# Designing a minibinder against FliS

The target is FliS from Alphaproteobacteria, a flagellar secretion chaperone that escorts flagellin for export. The site spans several of its helices and adjoining loops, mixing nonpolar patches with charged ones.

Target sequence: MSNGEKLDSLFLVDNKEATVGAINNIKKIIKLTLDQIEQLKSEKVHNSKSIELCQNTIKNLYMLINTIDKERNTTISKDLDYLYKHCLFAVVRVRDHKDFDFLDGCIQILSDITEGWDRVGSAVKKAPAFG

Starting binder, 83 residues in four helices: MSDDDLQDEVRDSLEFLNELGGDDVWEEFMNPFVADDGDGSESSLDRAMRRVDRWRRRYDRRRDDRDDDDDDDDDYLRELERL

The two are predicted to dock like this:
């Protein structure tokens, strides 16, 4: 076993609370984003207030995209980047084209991603410590 | 919590998670996204990817119904790449 692999394993074990905290923060920004998208969907208007809401939502989606290191060569990372960018597309359709048709799909995708982060968080909490 | 406070915390969390390790560590860390429930049901990631496929087909049908060349507005792949 290489020293790098051993160190990475000890880093994760020693940082369990920080890792769960980081996952919880990602889930918080997803929840805020979902609330914003639900508001866009329910009001279904295009005015200066709804455009500002779109821009705030887009800002939050970029924060989610930035949770993924684009230099990683993993299928999961590429799929998450793709999914978050589709959500971004849905909100840009509202802001720029008065097109609300993709918001339901966006909500479903973000809900699926939240479930995924819940499972990652649960797995981290259950990980055995060296003992 | 204010918007500024949440954004700082998310940025710190992103930096932290990006330092967990190389690709092998990351895939093991993220495995629960792709793991089924043990009953053969679709994982949350696969379900989300399938929703996007449906989305793309719906978008392409709407473009076929229009007689224009509005590539900047309706080119799904180009729109995604610009984001």
């Amino acid at each position: 076993m290489s020293n790098g692999e051993k160190l990475d394993s000890l880093f994760l074990v020693d940082n369990k609370e920080a890792t769960v905290g980081a996952i919880n923060n990602i889930k918080k920004i997803i929840k805020l984003t979902l609330d914003q998208i639900e508001q866009l969907k329910s009001e279904k208007v295009h005015n200066s207030k709804s455009i500002e809401l779109c821009q705030n939502t887009i800002k939050n989606l970029y924060m989610l995209i930035n949770t993924i290191d684009k230099e990683r060569n993993t299928t999961i990372s590429k799929d998450l980047d793709y999914l978050y960018k589709h959500c971004l597309f849905a909100v840009v359709r509202v802001r720029d084209h008065k097109d609300f048709d993709f918001l339901d799909g966006c909500i479903q995708i973000l809900s699926d991603i939240t479930e995924g982060w819940d499972r990652v968080g649960s797995a981290v909490k259950k990980a055995p410590a060296f003992g | 919590m204010s918007d500024d406070d949440l954004q700082d915390e998310v940025r710190d969390s992103l930096e932290f998670l990006n330092e967990l390790g190389g690709d092998d560590v990351w895939e093991e860390f993220m495995n629960p996204f792709v793991a089924d429930d043990g009953d053969g049901s679709e994982s949350s990631l696969d379900r989300a990817m399938r929703r996007v496929d449906r989305w793309r087909r719906r978008y392409d049908r709407r473009r076929d119904d229009r007689d224009d060349d509005d590539d900047d507005d309706d080119d799904y792949l180009r729109e995604l790449e610009r984001l």

Every structure and binding effect here is computed rather than measured. Each step edits the binder and is compared with the baseline, the best design so far.

## F33N/Y59K

How would F33N/Y59K change engagement with the target? It is predicted to weaken it greatly, and the variant cannot be placed reliably. Binder F33 rests against the target's L80, I113, G116, W117 and V120, while binder Y59 meets the target's F89 and F102. Polar replacements probably suit these greasy surfaces poorly, though we cannot apportion the blame.

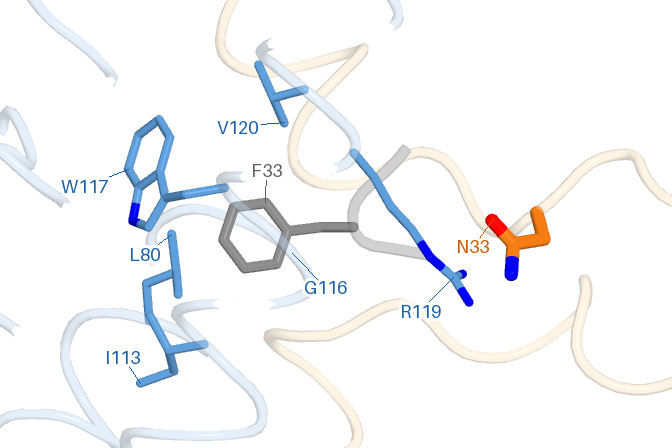
F33N, laid onto the earlier pose near target I113, W117 and V120, with the old side chain gray, the new one orange and target residues blue. The close-ups each come from a single predicted structure, whose polar contacts are dashed; the text follows the consensus of the predictions, so the two can differ.

## N18S

What would N18S do to the interaction? It likely wouldn't change it, according to the prediction. This helix 1 residue hydrogen-bonds to the target's R72 through its backbone, which serine does equally well.

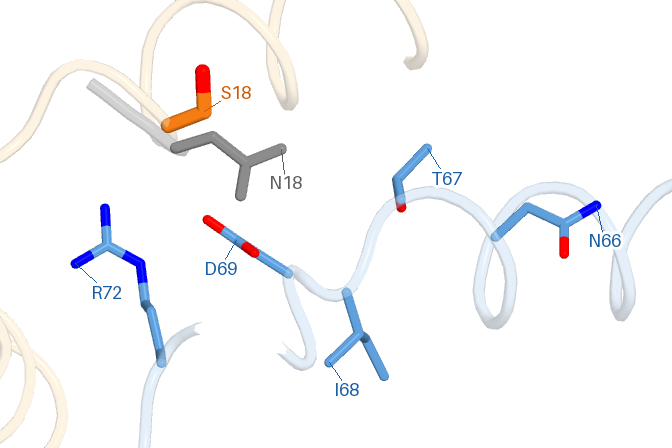
N18S near target T67, D69 and R72.

## L80I

Does binding rise after L80I? No, computed binding stays about flat. In helix 4, isoleucine keeps the target's K85 and F89 but loses H86, apparently at little cost.

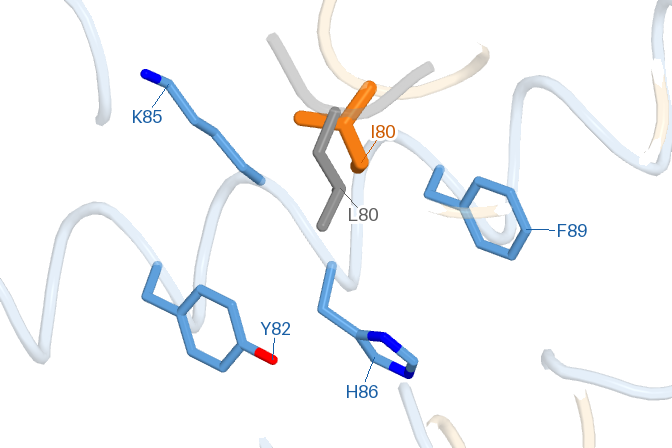
L80I near target K85, H86 and F89.

## F33Y/M49F

Is F33Y/M49F bad news for binding? Yes, the prediction is worse. In helix 3, phenylalanine keeps methionine's contacts with the target's D79, Y82 and L83. In helix 2, however, Y33 loses steady contact with the target. Its hydroxyl may be unwelcome in that nonpolar patch, although the edit is not tested alone.

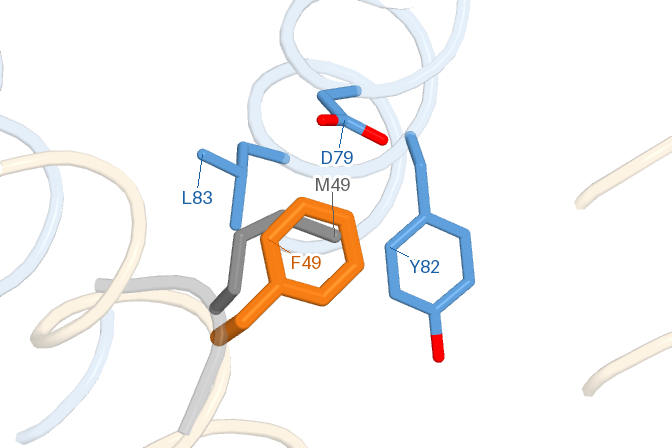
M49F near target D79, Y82 and L83.

## N18D/A48L

Could N18D/A48L give a tighter hold? No, the predicted hold is far looser, with no trustworthy pose. Binder A48 sits against the target's L83 and D112, where leucine may not fit. Aspartate at 18 also brings charge near the target's D69, so either edit could be responsible.

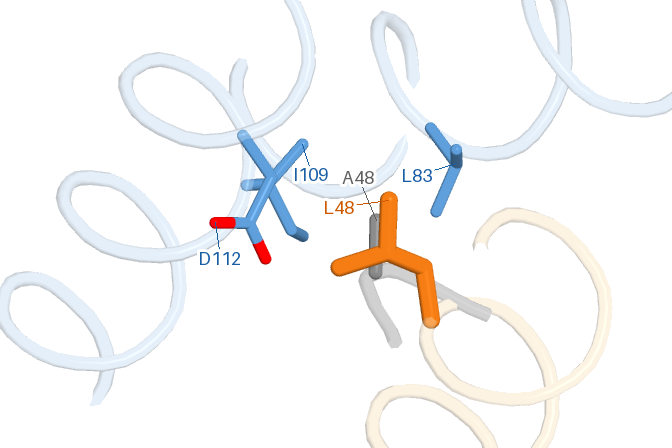
A48L near target L83, I109 and D112.

## N18Y/L83K

Is N18Y/L83K an upgrade on the baseline? No, it is a predicted downgrade, and the pose is uncertain. The binder's terminal L83 touches the target's L88 and F89, unpromising partners for lysine. Tyrosine might also crowd the backbone bond to the target's R72.

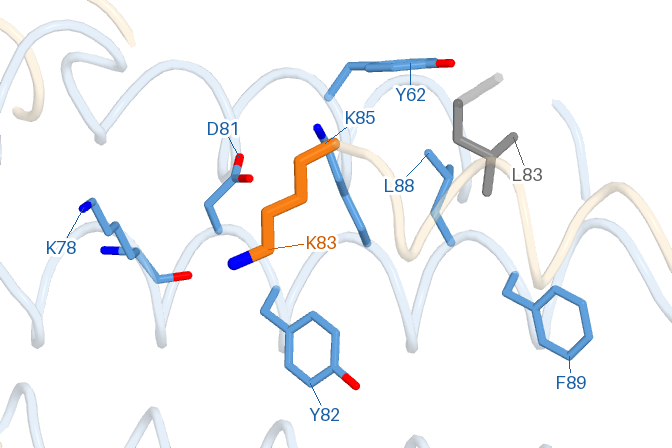
L83K, laid onto the earlier pose near target Y62, L88 and F89.

## Y59F

How would Y59F alter engagement? It strengthens modelled engagement and becomes the baseline. The helix 3 ring stays against the target's F89 and F102 and now also meets R93. Removing a hydroxyl that has no evident hydrogen-bond partner on the target plausibly suits this aromatic patch.

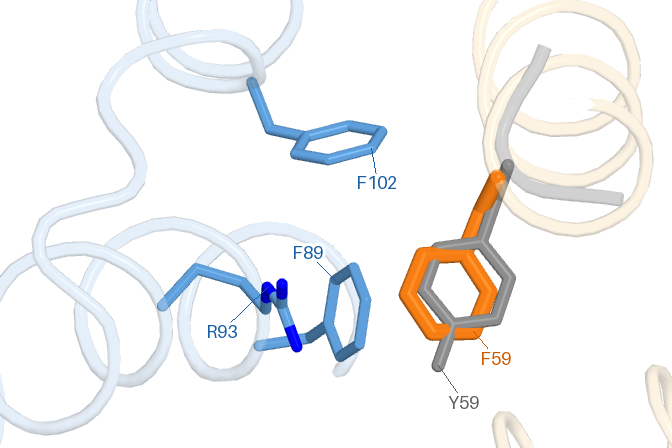
Y59F near target F89, R93 and F102.

## L14Y

How would L14Y change the interaction? It would weaken it sharply, by prediction. Both side chains reach from helix 1 to the target's I26 and T67, so their contacts alone don't explain this. Binder V10 and F29 lose contacts with the target's N25 and W117, respectively, suggesting that the larger ring disturbs the surrounding fit.

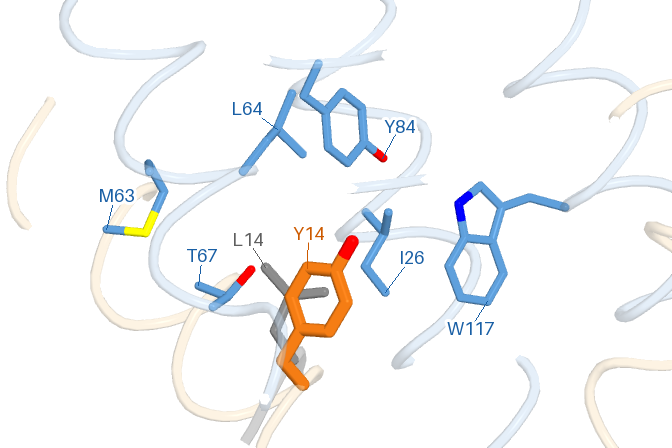
L14Y near target I26, T67 and W117.

## S44P/M49R/W55D

Does binding rise after S44P/M49R/W55D? Yes, predicted binding rises, and all three helix 3 edits enter the baseline. Proline extends serine's contact with the target's E115 to G116 and R119. Arginine gives up the target's Y82 and L83 but forms a salt bridge with D79. Aspartate loses tryptophan's contacts with the target's D104 and G105, keeps F102 and hydrogen-bonds to H86. Each could help, but none is isolated.

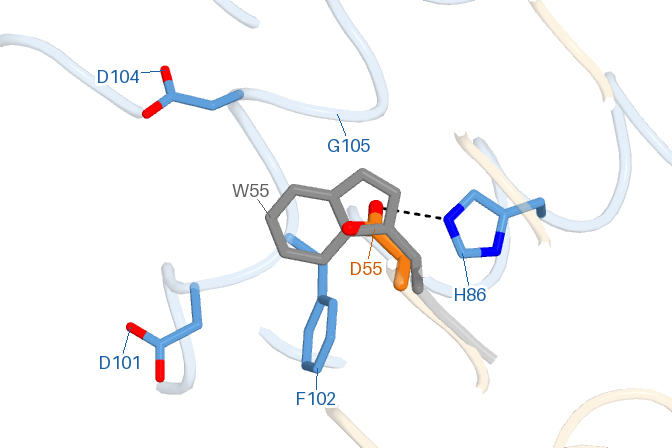
W55D near target H86, F102 and D104.

## D4E/W26Y/P32M

Is D4E/W26Y/P32M bad news for binding? Yes, very bad news in the prediction. In helix 2, W26 lies against the target's R72 and T74 and hydrogen-bonds to S77, whereas tyrosine keeps only R72. M32 trades the target's R119 for A123 and V124, and E4 loses a marginal contact with the target's K59. The tryptophan is a reasonable suspect, but the edits are entangled.

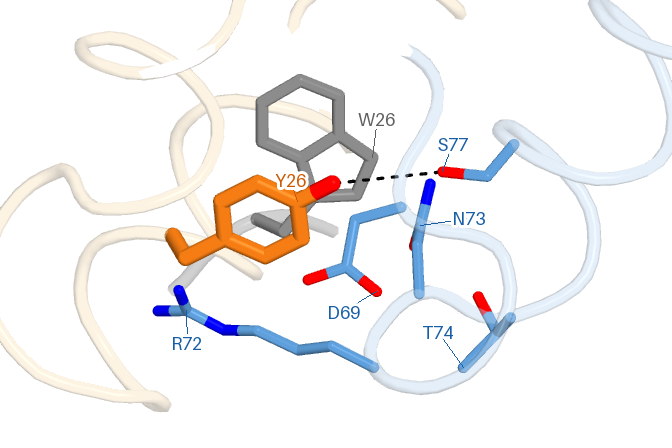
W26Y near target R72, T74 and S77.

## W26K

Could W26K tighten the hold? No, the modelled hold is much looser. Lysine puts a positive charge beside the target's R72, and binder G21 and G22 lose their backbone bonds to that arginine. Taken with the tyrosine variant, this suggests that tryptophan's broad ring helps seat the neighboring binder loop.

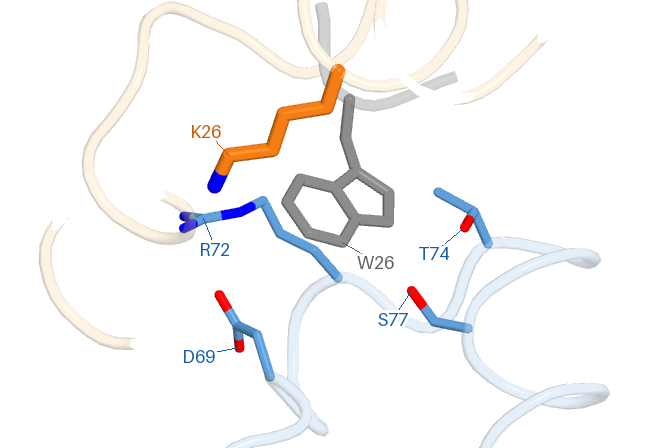
W26K near target R72, T74 and S77.

## F16L/L17Y/Y76P

Does F16L/L17Y/Y76P upgrade the baseline? No, it is a large predicted downgrade. In helix 1, F16 covers the target's N15, A18 and T19, and L17 meets A22 and W117; their replacements only graze the surface. Proline, which tends to disrupt helices, loses Y76's aromatic contacts in helix 4 and its hydrogen bond to the target's H86. Any of these losses could matter.

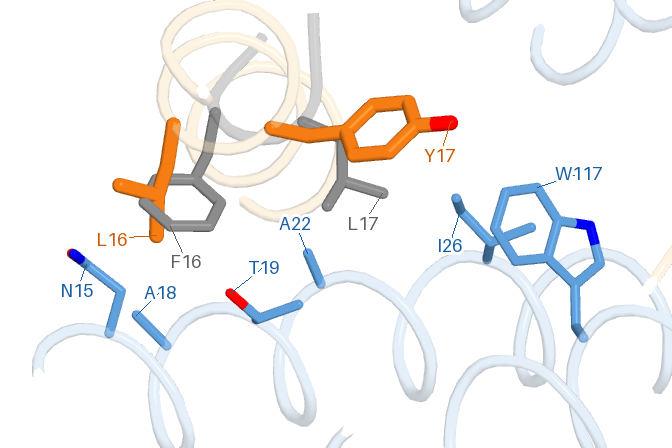
F16L/L17Y near target N15, A18, A22 and W117.

## S13L

How would S13L affect engagement? It weakens computed engagement. Leucine still touches the target's A22 but cannot make serine's hydrogen bond to N25. Along the same helix, binder Q7 loses the target's K59 and N60. A small polar group seems to fit better here.

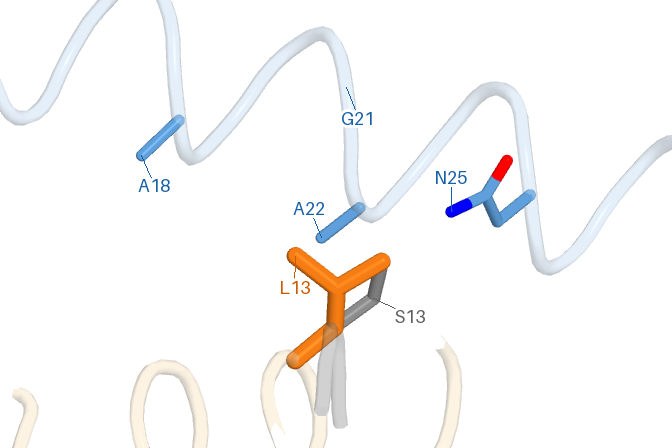
S13L near target A22 and N25.

## V10A/E27L/R58L

What would V10A/E27L/R58L do to the interaction? The prediction shows little change, so the baseline stays. In helix 1, alanine loses the target's N25 but keeps I29 and M63. L27 still touches the target's T74, while L58 keeps F102 and loses a hydrogen bond to the D101 backbone. These edits may be individually mild or may offset one another.

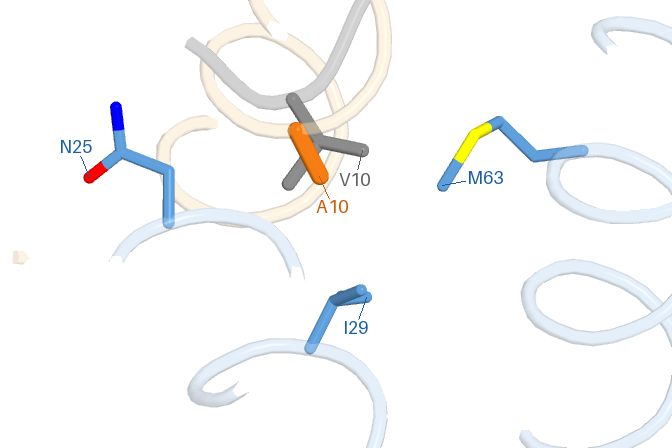
V10A near target N25, I29 and M63.

## V10A/G21F

Does binding rise after V10A/G21F? Yes, it is predicted to rise, and both edits join the baseline. A10 retains only the target's I29. In the loop, F21 preserves glycine's backbone bond to the target's R72 and adds contact with T19. That extra surface is an appealing explanation, but G21F is never tested alone.

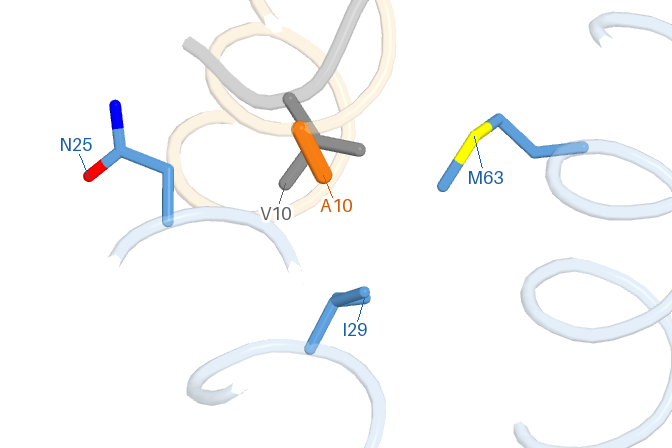
V10A near target N25, I29 and M63.

## L20M

Is L20M bad news for binding? No, computationally it is neither good nor bad, and leucine stays. Both flexible nonpolar side chains reach from helix 1 to the target's F11 and N15.

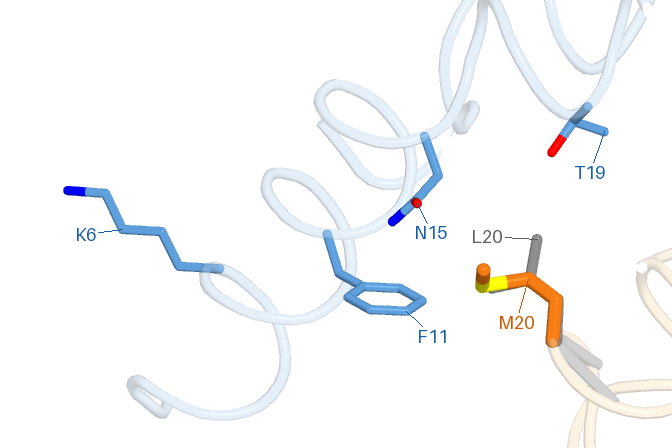
L20M near target F11 and N15.

## F16I

Could F16I give a tighter hold? No, a far looser one is predicted. By now F16 touches only the target's A18, and isoleucine makes no lasting contact. That small loss hardly explains the drop. The ring's reach may matter, as the earlier leucine also hints, and isoleucine's branching may strain the helix.

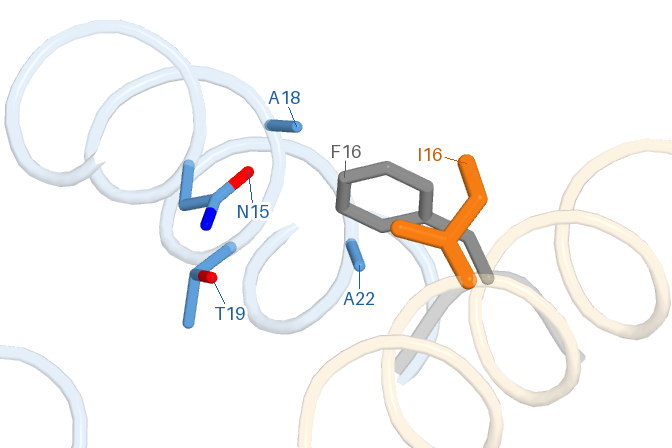
F16I near target N15, A18 and T19.

## S13L/N18S/D53E

Is S13L/N18S/D53E an upgrade? No, it is a steep predicted downgrade. L13 gains the target's A18 but again loses the hydrogen bond to N25. S18 trades a bond to the target's T67 backbone for bonds to D69 and R72, and E53 loses a faint contact with the target's Y82. S13L is unfavorable alone, so it probably contributes, but may not explain the whole drop.

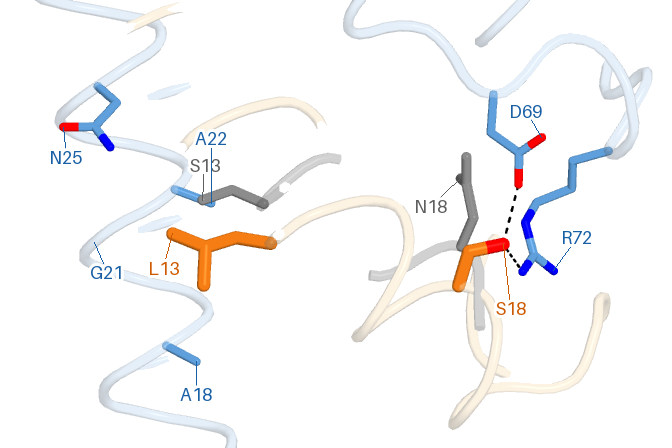
S13L/N18S, with the old binder laid onto the new pose, near target A22, N25, D69 and R72.

## The resulting design

The best design carries V10A/G21F/S44P/M49R/W55D/Y59F. It is predicted to bind far better than the start, with a confidently modelled interface.

Its sequence: MSDDDLQDEARDSLEFLNELFGDDVWEEFMNPFVADDGDGSESPLDRARRRVDRDRRRFDRRRDDRDDDDDDDDDYLRELERL

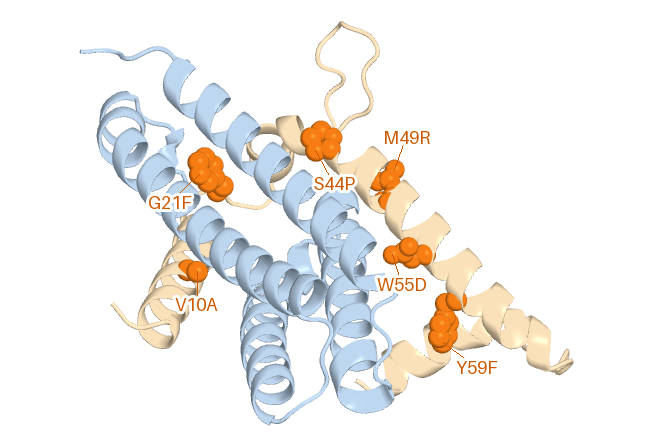
The final complex, with the target pale blue, the binder pale orange and side chains that differ from the start as orange spheres.

## What FliS wants from a binder

The predictions favor hydroxyl-free aromatic rings on the nonpolar patches: binder F59 against the target's F89 and F102 and, less directly shown, binder F33 against its I113, W117 and V120. They also favor tryptophan at 26 beside the target's R72, with backbone bonds to that arginine from binder positions 18 and 21.

Along helix 1, they favor a small hydrogen-bonding residue at 13, leucine at 14 and phenylalanine at 16. Along helix 3, binder R47, R49 and R51 complement the target's acidic D79, D112 and E115, while binder D55 bonds to its H86. P44, R49 and D55 are supported only as a group, as are A10 and F21. Binder positions 18, 20 and 80 tolerate conservative swaps.

The predictions argue against lysine at 26, tyrosine at 14, leucine at 13 and isoleucine at 16. From combined edits, they more tentatively discourage polar groups at 33, bulk at 48, proline at 76 and lysine at 59 or 83.